User: The target is the small ribosomal subunit protein bS6 from Nitrospirales, possibly just one domain of it.

Target sequence: MNQEEIRMYELVVILRHSLGDPEIQQFIDDYTVRIEQSGSIVIKVDNWGKRKLAYEIKGERKGTYLCFNFQGKGAVIQPLENANRINDVILKSMIIRVEKIASDTVAGNEVEERESAVV

Starting nanobody, the binder: DVQLVESGGGLVQAGGSLRLSCAASGFTVSSAYMYWGRQAPGKGREWVSGISGDGGKPAYASSVKGRFTISRDNAKNTLYLQMNNLKPEDTALYYCVKKDEIYSEDGSSIYLKYYWGQGTQVTVSS

The two are predicted to dock like this:
């Protein structure tokens, strides 16, 4: 893995069922800042809601699914995975590299002072 | 129309100090999350220091903690970075960033929007 290249990533995080909406929002706010502090930028965060798990994880059968789409160097992945592993409110997380967070994905995110196509 | 203009960079000897300024227009710095980043030649972007909008608590990268101080002057709508005890490793283009959050109508999605300044060069000679 080239640790210096900027890549697009998708992080799915499953949070404990017991977290209510205010705690989920606080998690999103805190985690977004953590990603930024790694030198990355967050493009989008989706709350996919509470869902039934395929199997029991840490004593729970449901969890809240969040998806963070972010752009950063590959070097940030292992530290994020390590931190997630020991976080009590995270049941499971998975980070995959994605090919395109196209202009359409960034359509509601006008991060550049309006580049080609959309923000 | 959001604009961020950095200034205060230059050439300085190791051990010296500089204060960077980020003059903002089109928004109120007191209500925004803002941070300083830097990029050395041939390297990726590095987050340096951030501050939240409402008198917030500053945060620092471990590499600069104790040497750099982020602050803002709400009357002048300006963000600052005081850099002390500078090292050759601090050589980089320094830029300020404003982050906005854009919520979807039902609140299930948050889009992040970042505004960037052009940057100001800091070069630390040994």
């Amino acid at each position: 893995m080239n640790q210096e290249e900027i890549r697009m990533y998708e992080l799915v995080v499953i949070l404990r069922h017991s977290l209510g909406d205010p705690e989920i929002q606080q998690f999103i706010d805190d985690y977004t800042v953590r990603i930024e502090q790694s030198g990355s930028i967050v493009i989008k965060v989706d709350n996919w809601g509470k869902r039934k798990l395929a199997y029991e994880i840490k004593g729970e059968r449901k969890g809240t699914y969040l998806c963070f789409n972010f752009q950063g160097k590959g070097a940030v992945i292992q530290p994020l995975e390590n931190a997630n592993r020991i976080n009590d409110v995270i049941l499971k997380s998975m980070i995959i590299r994605v090919e395109k967070i196209a202009s359409d994905t960034v359509a509601g995110n006008e991060v550049e002072e309006r580049e080609s196509a959309v923000v | 129309d959001v604009q961020l203009v950095e200034s205060g960079g230059g050439l300085v000897q190791a051990g010296g100090s500089l204060r960077l300024s980020c003059a903002a227009s089109g928004f109120t710095v007191s209500s925004a999350y803002m941070y300083w980043g830097r990029q050395a030649p041939g390297k990726g972007r590095e987050w340096v220091s951030g501050i939240s909008g409402d008198g917030g608590k500053p945060a620092y990268a471990s590499s600069v903690k104790g040497r750099f101080t982020i602050s803002r002057d709400n009357a002048k709508n300006t963000l600052y970075l005081q850099m002390n005890n500078l090292k050759p490793e601090d050589t980089a283009l320094y830029y300020c960033v404003k982050k906005d959050e854009i919520y979807s109508e039902d609140g299930s999605s948050i889009y992040l929007k970042y505004y960037w300044g052009q940057g100001t060069q800091v070069t630390v000679s040994s």

Where does the nanobody sit?

Expert: All the structures and binding outcomes here are computed predictions, not measurements. Numbering runs sequentially along each chain, with no antibody scheme. The site spans a target helix, from Gln25 to Gln37, and a strand, from Ile41 to Asn47. The binder's CDR3 runs along that strand, pairing backbone to backbone through Ser108, Ile110 and Leu112. Its framework Trp47 rests on target Glu36 and Gln37, and its Trp116 on target Ile41.

User: Each mutant builds on the working design, the best binder so far. Take p.Tyr111Asp, p.Lys113Ser and p.Tyr114Phe, all in CDR3. Tyr111 packs on and hydrogen-bonds to target Lys44, while Lys113 has no steady contact. Tyr114 lies against target Glu36 and Ile41, hydrogen-bonding to Glu36 and the Val42 backbone. Do these swaps help or hurt?

Expert: They badly hurt predicted binding, and no reliable pose emerges. Losing the ring at 111 and the hydroxyl at 114 may both matter, but their effects can't be separated.

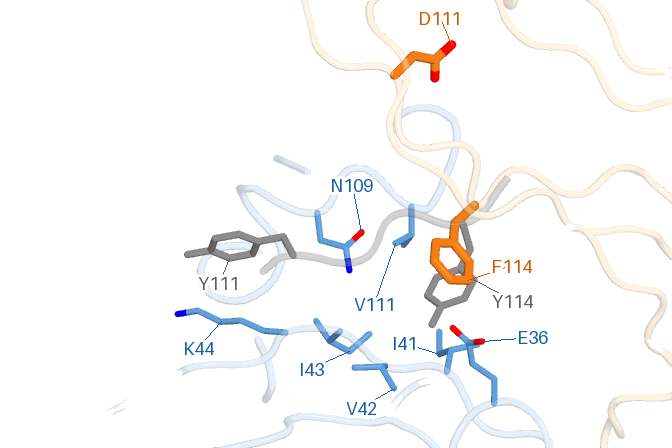
Swaps p.Tyr111Asp and p.Tyr114Phe overlaid on the starting pose near target Glu36, Ile41 and Lys44, with old side chains gray, new ones orange and target residues blue. These views use one predicted model apiece and draw its polar contacts as dashes; the discussion ignores those that don't recur across predictions.

User: Consider p.Tyr103Phe, p.Leu112Pro and p.Tyr114Ser in CDR3. Tyr103 grazes target Gln25, Leu112 packs along target Val42 to Lys44 and pairs with the Ile43 backbone, and Tyr114 holds target Glu36 and Ile41. True or false: binding changes very little.

Expert: False; predicted binding deteriorates sharply, with no dependable pose. Proline has no backbone NH to offer a neighbouring strand, which makes it a suspect, though serine also removes a packing ring.

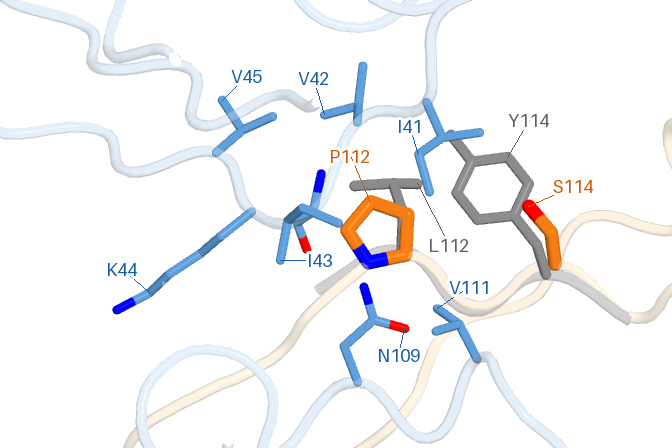
Swaps p.Leu112Pro and p.Tyr114Ser overlaid on the starting pose beside target Ile41 to Val45.

User: How would p.Ser108Pro, p.Leu112Arg and p.Tyr114Thr change engagement? Ser108 pairs with the backbone of target Asn47, and the other two cover the strand from Ile41 to Lys44.

Expert: They greatly weaken modelled engagement, leaving no trustworthy placement. The mutant stiffens the backbone, puts a charge by greasy residues and drops a ring, and any of these could be responsible.

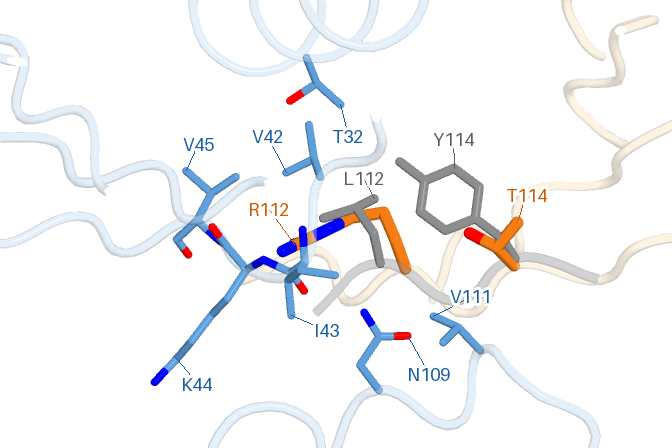
Swaps p.Leu112Arg and p.Tyr114Thr overlaid on the starting pose near target Thr32 and Val42 to Val45.

User: Is p.Lys99Asp with p.Tyr111Phe an upgrade? In CDR3, Lys99 packs and forms a salt bridge with target Glu36, and Tyr111 hydrogen-bonds to target Lys44.

Expert: No, it's a steep predicted downgrade, without a credible pose. Aspartate would face a like charge in Glu36, a plausible cause, although the hydroxyl at 111 goes too.

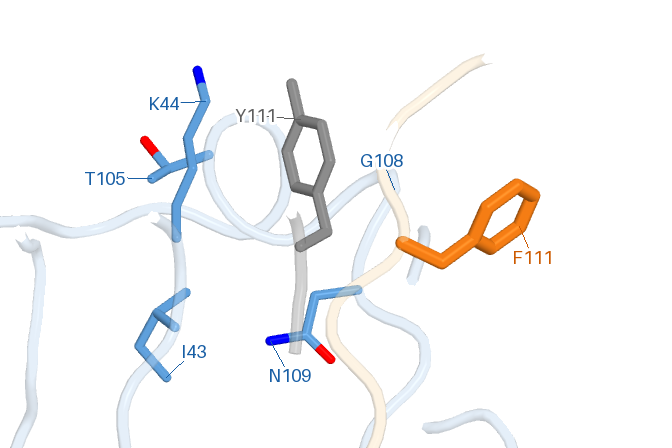
Swap p.Tyr111Phe overlaid on the starting pose beside target Ile43 and Lys44.

User: Do p.Glu101Arg and p.Leu112Tyr help or hurt? Glu101, in CDR3, sits near the similarly charged target Asp29, and Leu112 lies along target Val42 to Lys44.

Expert: They help predicted binding, and this mutant becomes the working design. Arg101 forms a salt bridge with Asp29. Tyr112 keeps leucine's contacts and also reaches target Thr32 and Val45, though binder Tyr111 loses its hydrogen bond to target Lys44. Turning repulsion into attraction and filling more space between helix and strand could each contribute.

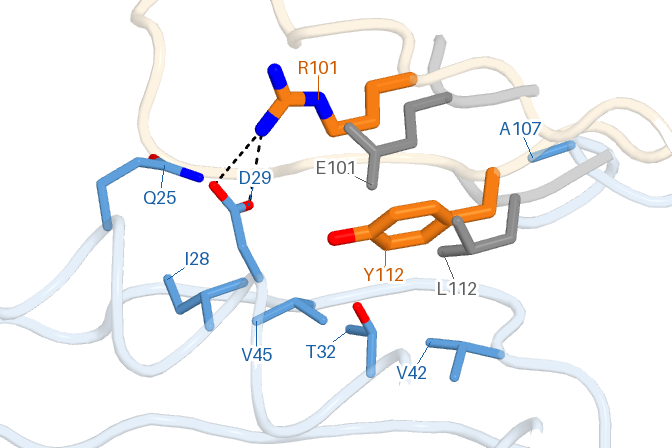
Swaps p.Glu101Arg and p.Leu112Tyr with target Asp29, Thr32, Val42 and Val45.

User: True or false: p.Tyr112Arg, replacing the ring that spans target Thr32 and Val42 to Val45, changes binding very little.

Expert: False; computed binding falls drastically, and no convincing pose remains. This swap stands alone, so it suggests that the largely nonpolar patch, next to target Lys44, tolerates a positive charge poorly.

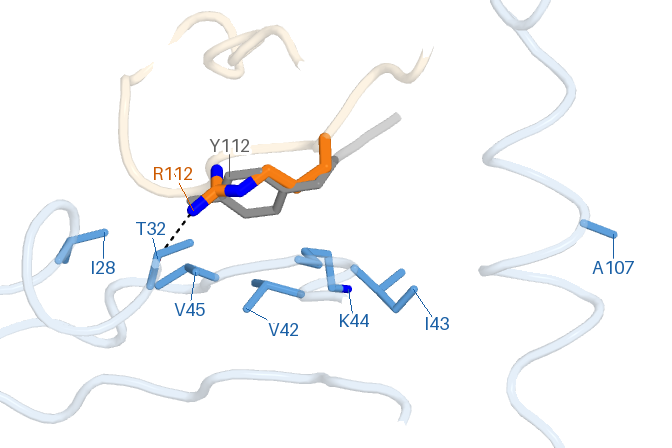
Swap p.Tyr112Arg near target Thr32 and Val42 to Val45.

User: How would p.Tyr114His change engagement? The tyrosine touches target Glu36, Ile41 and the Val42 backbone.

Expert: It strengthens predicted engagement and joins the working design. His114 keeps the Ile41 packing and the Val42 hydrogen bond but releases Glu36, and the pose shifts. In the binder's framework, Trp47 now packs on target Gly39 and bonds to its backbone, while Ser62 pairs with the backbone of target Gln37. Binder Lys99 stops packing on Glu36, as does Tyr112 on target Thr32 and Lys44. The smaller ring may let the framework settle against the end of the helix.

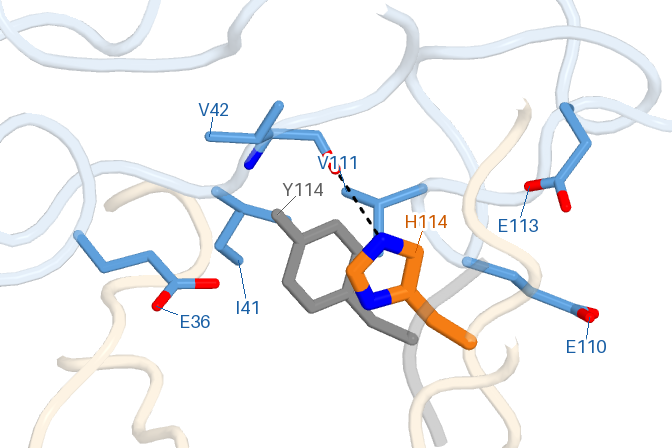
Swap p.Tyr114His with target Glu36, Ile41 and Val42.

User: Is p.Ser109Pro an upgrade? This CDR3 serine hydrogen-bonds to target Asp46.

Expert: No, it's a large predicted downgrade. Proline packs on target Lys44 and Asp46 but can't donate that hydrogen bond. Binder Ser108 also trades its backbone pairing with target Asn47 for a different bond to that backbone. This stretch probably needs a donor, an unconstrained backbone, or both.

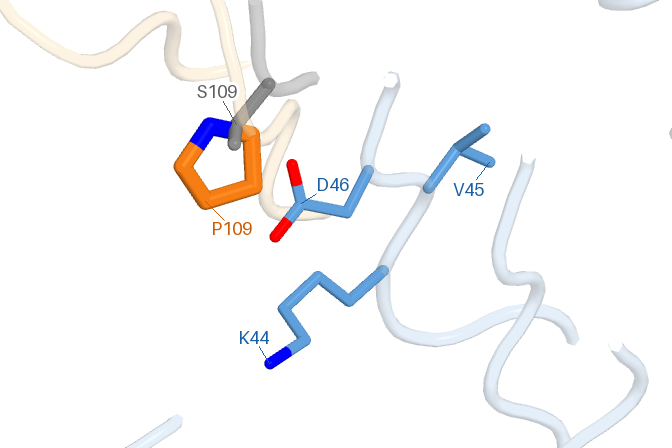
Swap p.Ser109Pro beside target Lys44, Val45 and Asp46.

User: Do p.Lys99Tyr, p.Ile102Val and p.Ile110Val help or hurt? Within CDR3, Lys99 bridges to target Glu36, Ile102 has no lasting contact, and Ile110 pairs with the backbone of target Val45.

Expert: Neither; predicted binding is about the same, so the working design stays. Tyr99 packs on target Thr32 and Glu36, Val102 remains free, and Val110 adds packing to the Val45 pairing. The pose moves, bringing binder Tyr33 onto target Val33 and binder Tyr35 into packing and a hydrogen bond with Glu36. Meanwhile binder Trp47 leaves target Glu36 and Gly39. Gains and losses seem to cancel.

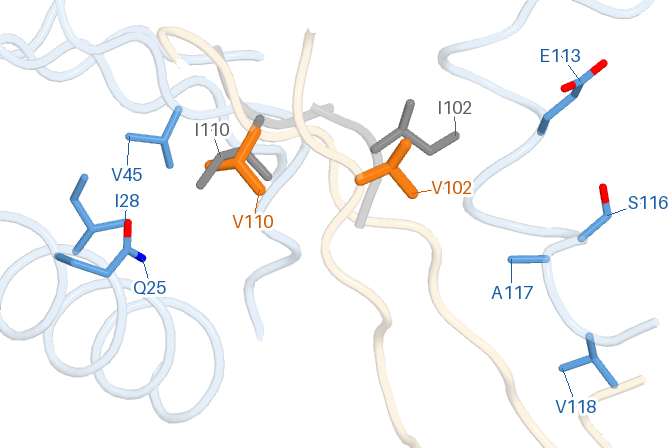
Swaps p.Ile110Val and p.Ile102Val near target Gln25, Ile28 and Val45.

User: True or false: p.Tyr35Phe, at a CDR1 residue that only brushes target Ile41, changes binding very little.

Expert: True, as predicted, and it isn't kept. Phe35 makes no steady contact, so the hydroxyl seems dispensable in this pose. Binder His114 loses its hydrogen bond to the target Val42 backbone at no evident cost.

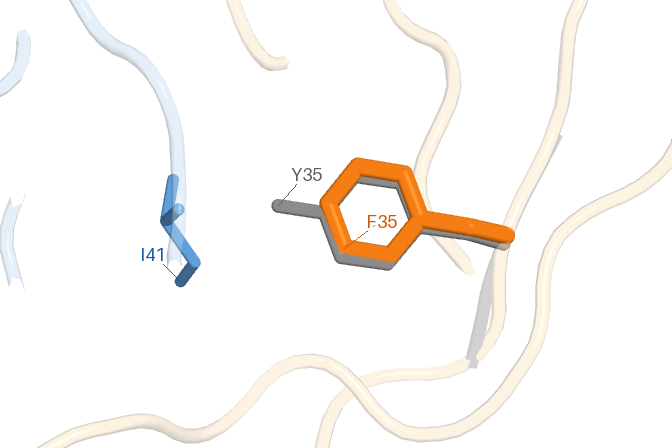
Swap p.Tyr35Phe beside target Ile41.

User: How would p.Ser31Lys, p.Ile110Leu and p.Tyr111Thr change engagement? Ser31, in CDR1, has no stable contact, Ile110 pairs with target Val45, and Tyr111 leans on target Lys44.

Expert: They strengthen modelled engagement, and all three enter the working design. Lys31 finds no steady partner, Leu110 keeps the backbone pairing, and Thr111 only skims target Ile43 and Lys44. The gains appear elsewhere: binder Tyr103 hydrogen-bonds to target Gln25, and Tyr112 packs on and hydrogen-bonds to target Thr32. The loop may fit the helix better, but no single swap can be credited.

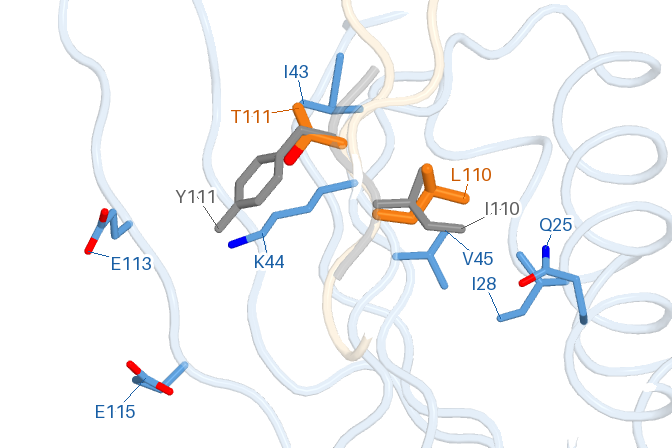
Swaps p.Ile110Leu and p.Tyr111Thr with target Ile28, Ile43, Lys44 and Val45.

User: Is p.Ser108Gly with p.His114Ile an upgrade? Ser108 pairs with target Asn47, and His114 rests on target Ile41 and bonds to the Val42 backbone.

Expert: No, it's a major predicted downgrade. Gly108 keeps its pairing, but Ile114 makes only glancing contact with target Ile41 to Ile43 and Asn109. Binder Lys99 gains a hydrogen bond to the Val42 backbone and Tyr103 packs on target Gln25, without making up the loss. The missing ring is a likely cause, though glycine may also loosen the loop.

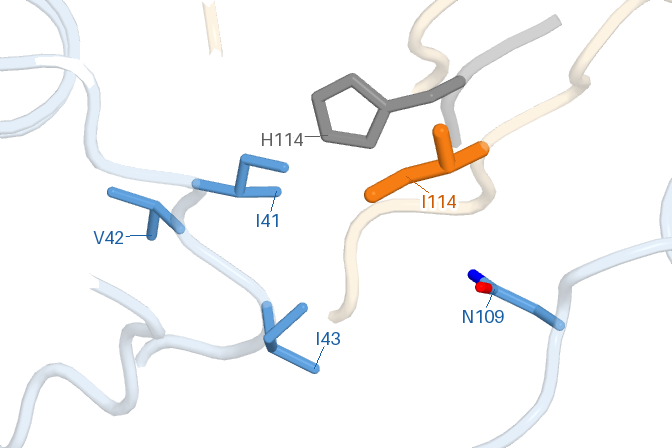
Swap p.His114Ile with target Ile41, Val42, Ile43 and Asn109.

User: Do p.Arg101Gly and p.Leu110Tyr help or hurt? Arg101 has the salt bridge to target Asp29, and Leu110 the backbone pairing with target Val45.

Expert: They hurt predicted binding severely. Gly101 loses contact, while Tyr110 keeps the pairing and packs on target Ile28 and Val45. The pose shifts, and binder Tyr112 loses its hydrogen bond to target Thr32. Either the lost salt bridge or the added bulk could be to blame.

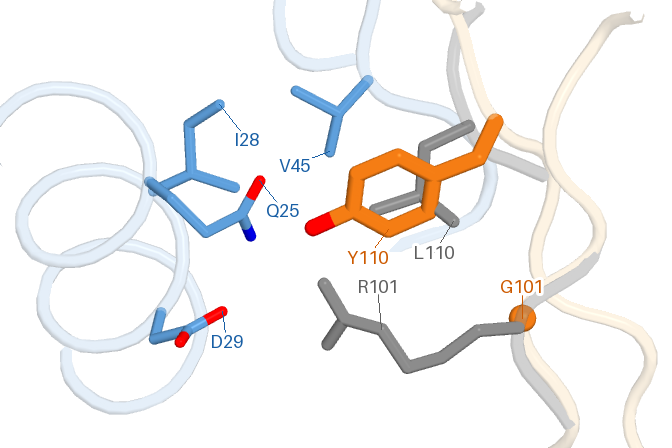
Swaps p.Arg101Gly and p.Leu110Tyr, with the earlier binder overlaid on the new pose, near target Ile28, Asp29 and Val45.

User: True or false: p.Ser108Asp, at the residue paired with target Asn47, changes binding very little.

Expert: True; expected binding is similar, and serine stays. Asp108 keeps the pairing, and binder Trp116 picks up packing on target Val111. The contact at 108 runs through the backbone, which probably explains the tolerance.

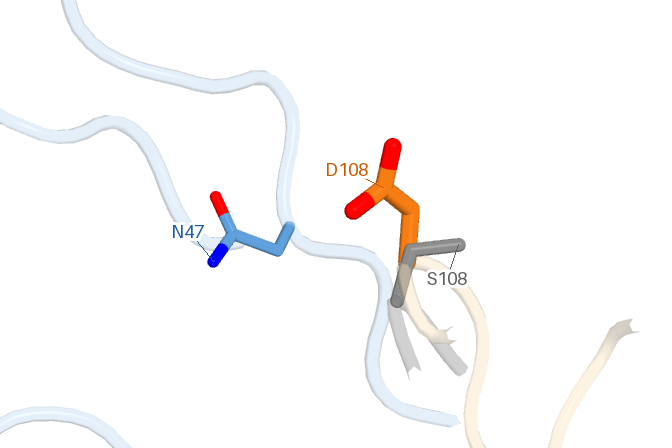
Swap p.Ser108Asp beside target Asn47.

User: How would p.Lys99Gln, p.Tyr112Ala and p.His114Phe change engagement? Lys99 bridges to target Glu36, Tyr112 holds target Thr32, Val42 and Ile43, and His114 meets target Ile41 and Val42.

Expert: They weaken predicted engagement enormously, and no reliable pose is found. A charge, a large packing surface and a polar ring are all lost at once, so the blame can't be divided.

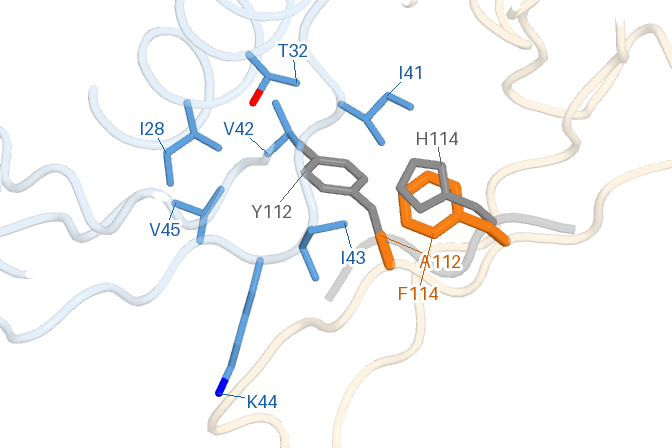
Swaps p.Tyr112Ala and p.His114Phe overlaid on the working design's pose near target Thr32 and Ile41 to Val45.

User: Which design comes out best?

Expert: The one carrying p.Ser31Lys, p.Glu101Arg, p.Ile110Leu, p.Tyr111Thr, p.Leu112Tyr and p.Tyr114His. It is predicted to bind far better than the start, with a confidently modelled interface.

Its sequence: DVQLVESGGGLVQAGGSLRLSCAASGFTVSKAYMYWGRQAPGKGREWVSGISGDGGKPAYASSVKGRFTISRDNAKNTLYLQMNNLKPEDTALYYCVKKDRIYSEDGSSLTYKHYWGQGTQVTVSS

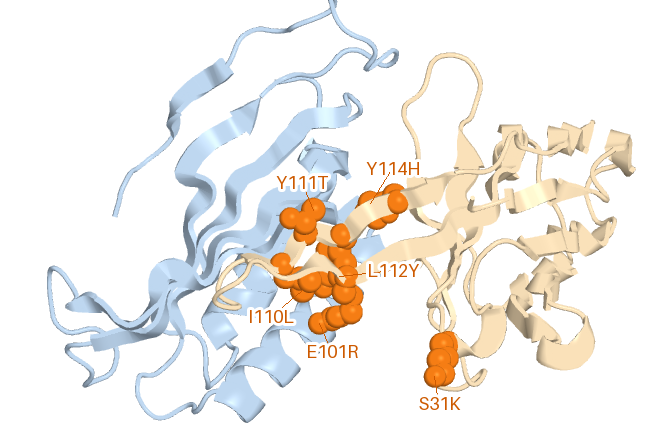
The whole final complex, with the target pale blue, the binder pale orange and side chains that differ from the start as orange spheres.

User: What does this target want from a binder?

Expert: The predictions favor a CDR3 that pairs with target Asn47, Val45 and Ile43 through binder positions 108, 110 and 112. Along that stretch they favor serine at 109 for target Asp46, an aliphatic residue at 110, tyrosine at 112 to span strand and helix, and histidine's small polar ring at 114 on target Ile41. Position 108 accepts serine or aspartate, and 111 can do without a ring.

Facing the helix, they favor positive charges at binder 101 and 99 for target Asp29 and Glu36, though tyrosine at 99 is tolerated in one combination. Binder Tyr103 reaches target Gln25, framework Trp47 and Ser62 hold the end of the helix, and Trp116 covers target Ile41.

The clearest things to avoid are proline at binder 109 and arginine at 112. On evidence from combined swaps only, the predictions also disfavor other prolines in the paired stretch, acids facing the acidic helix, and stripping the bulk from 112 or the ring from 114.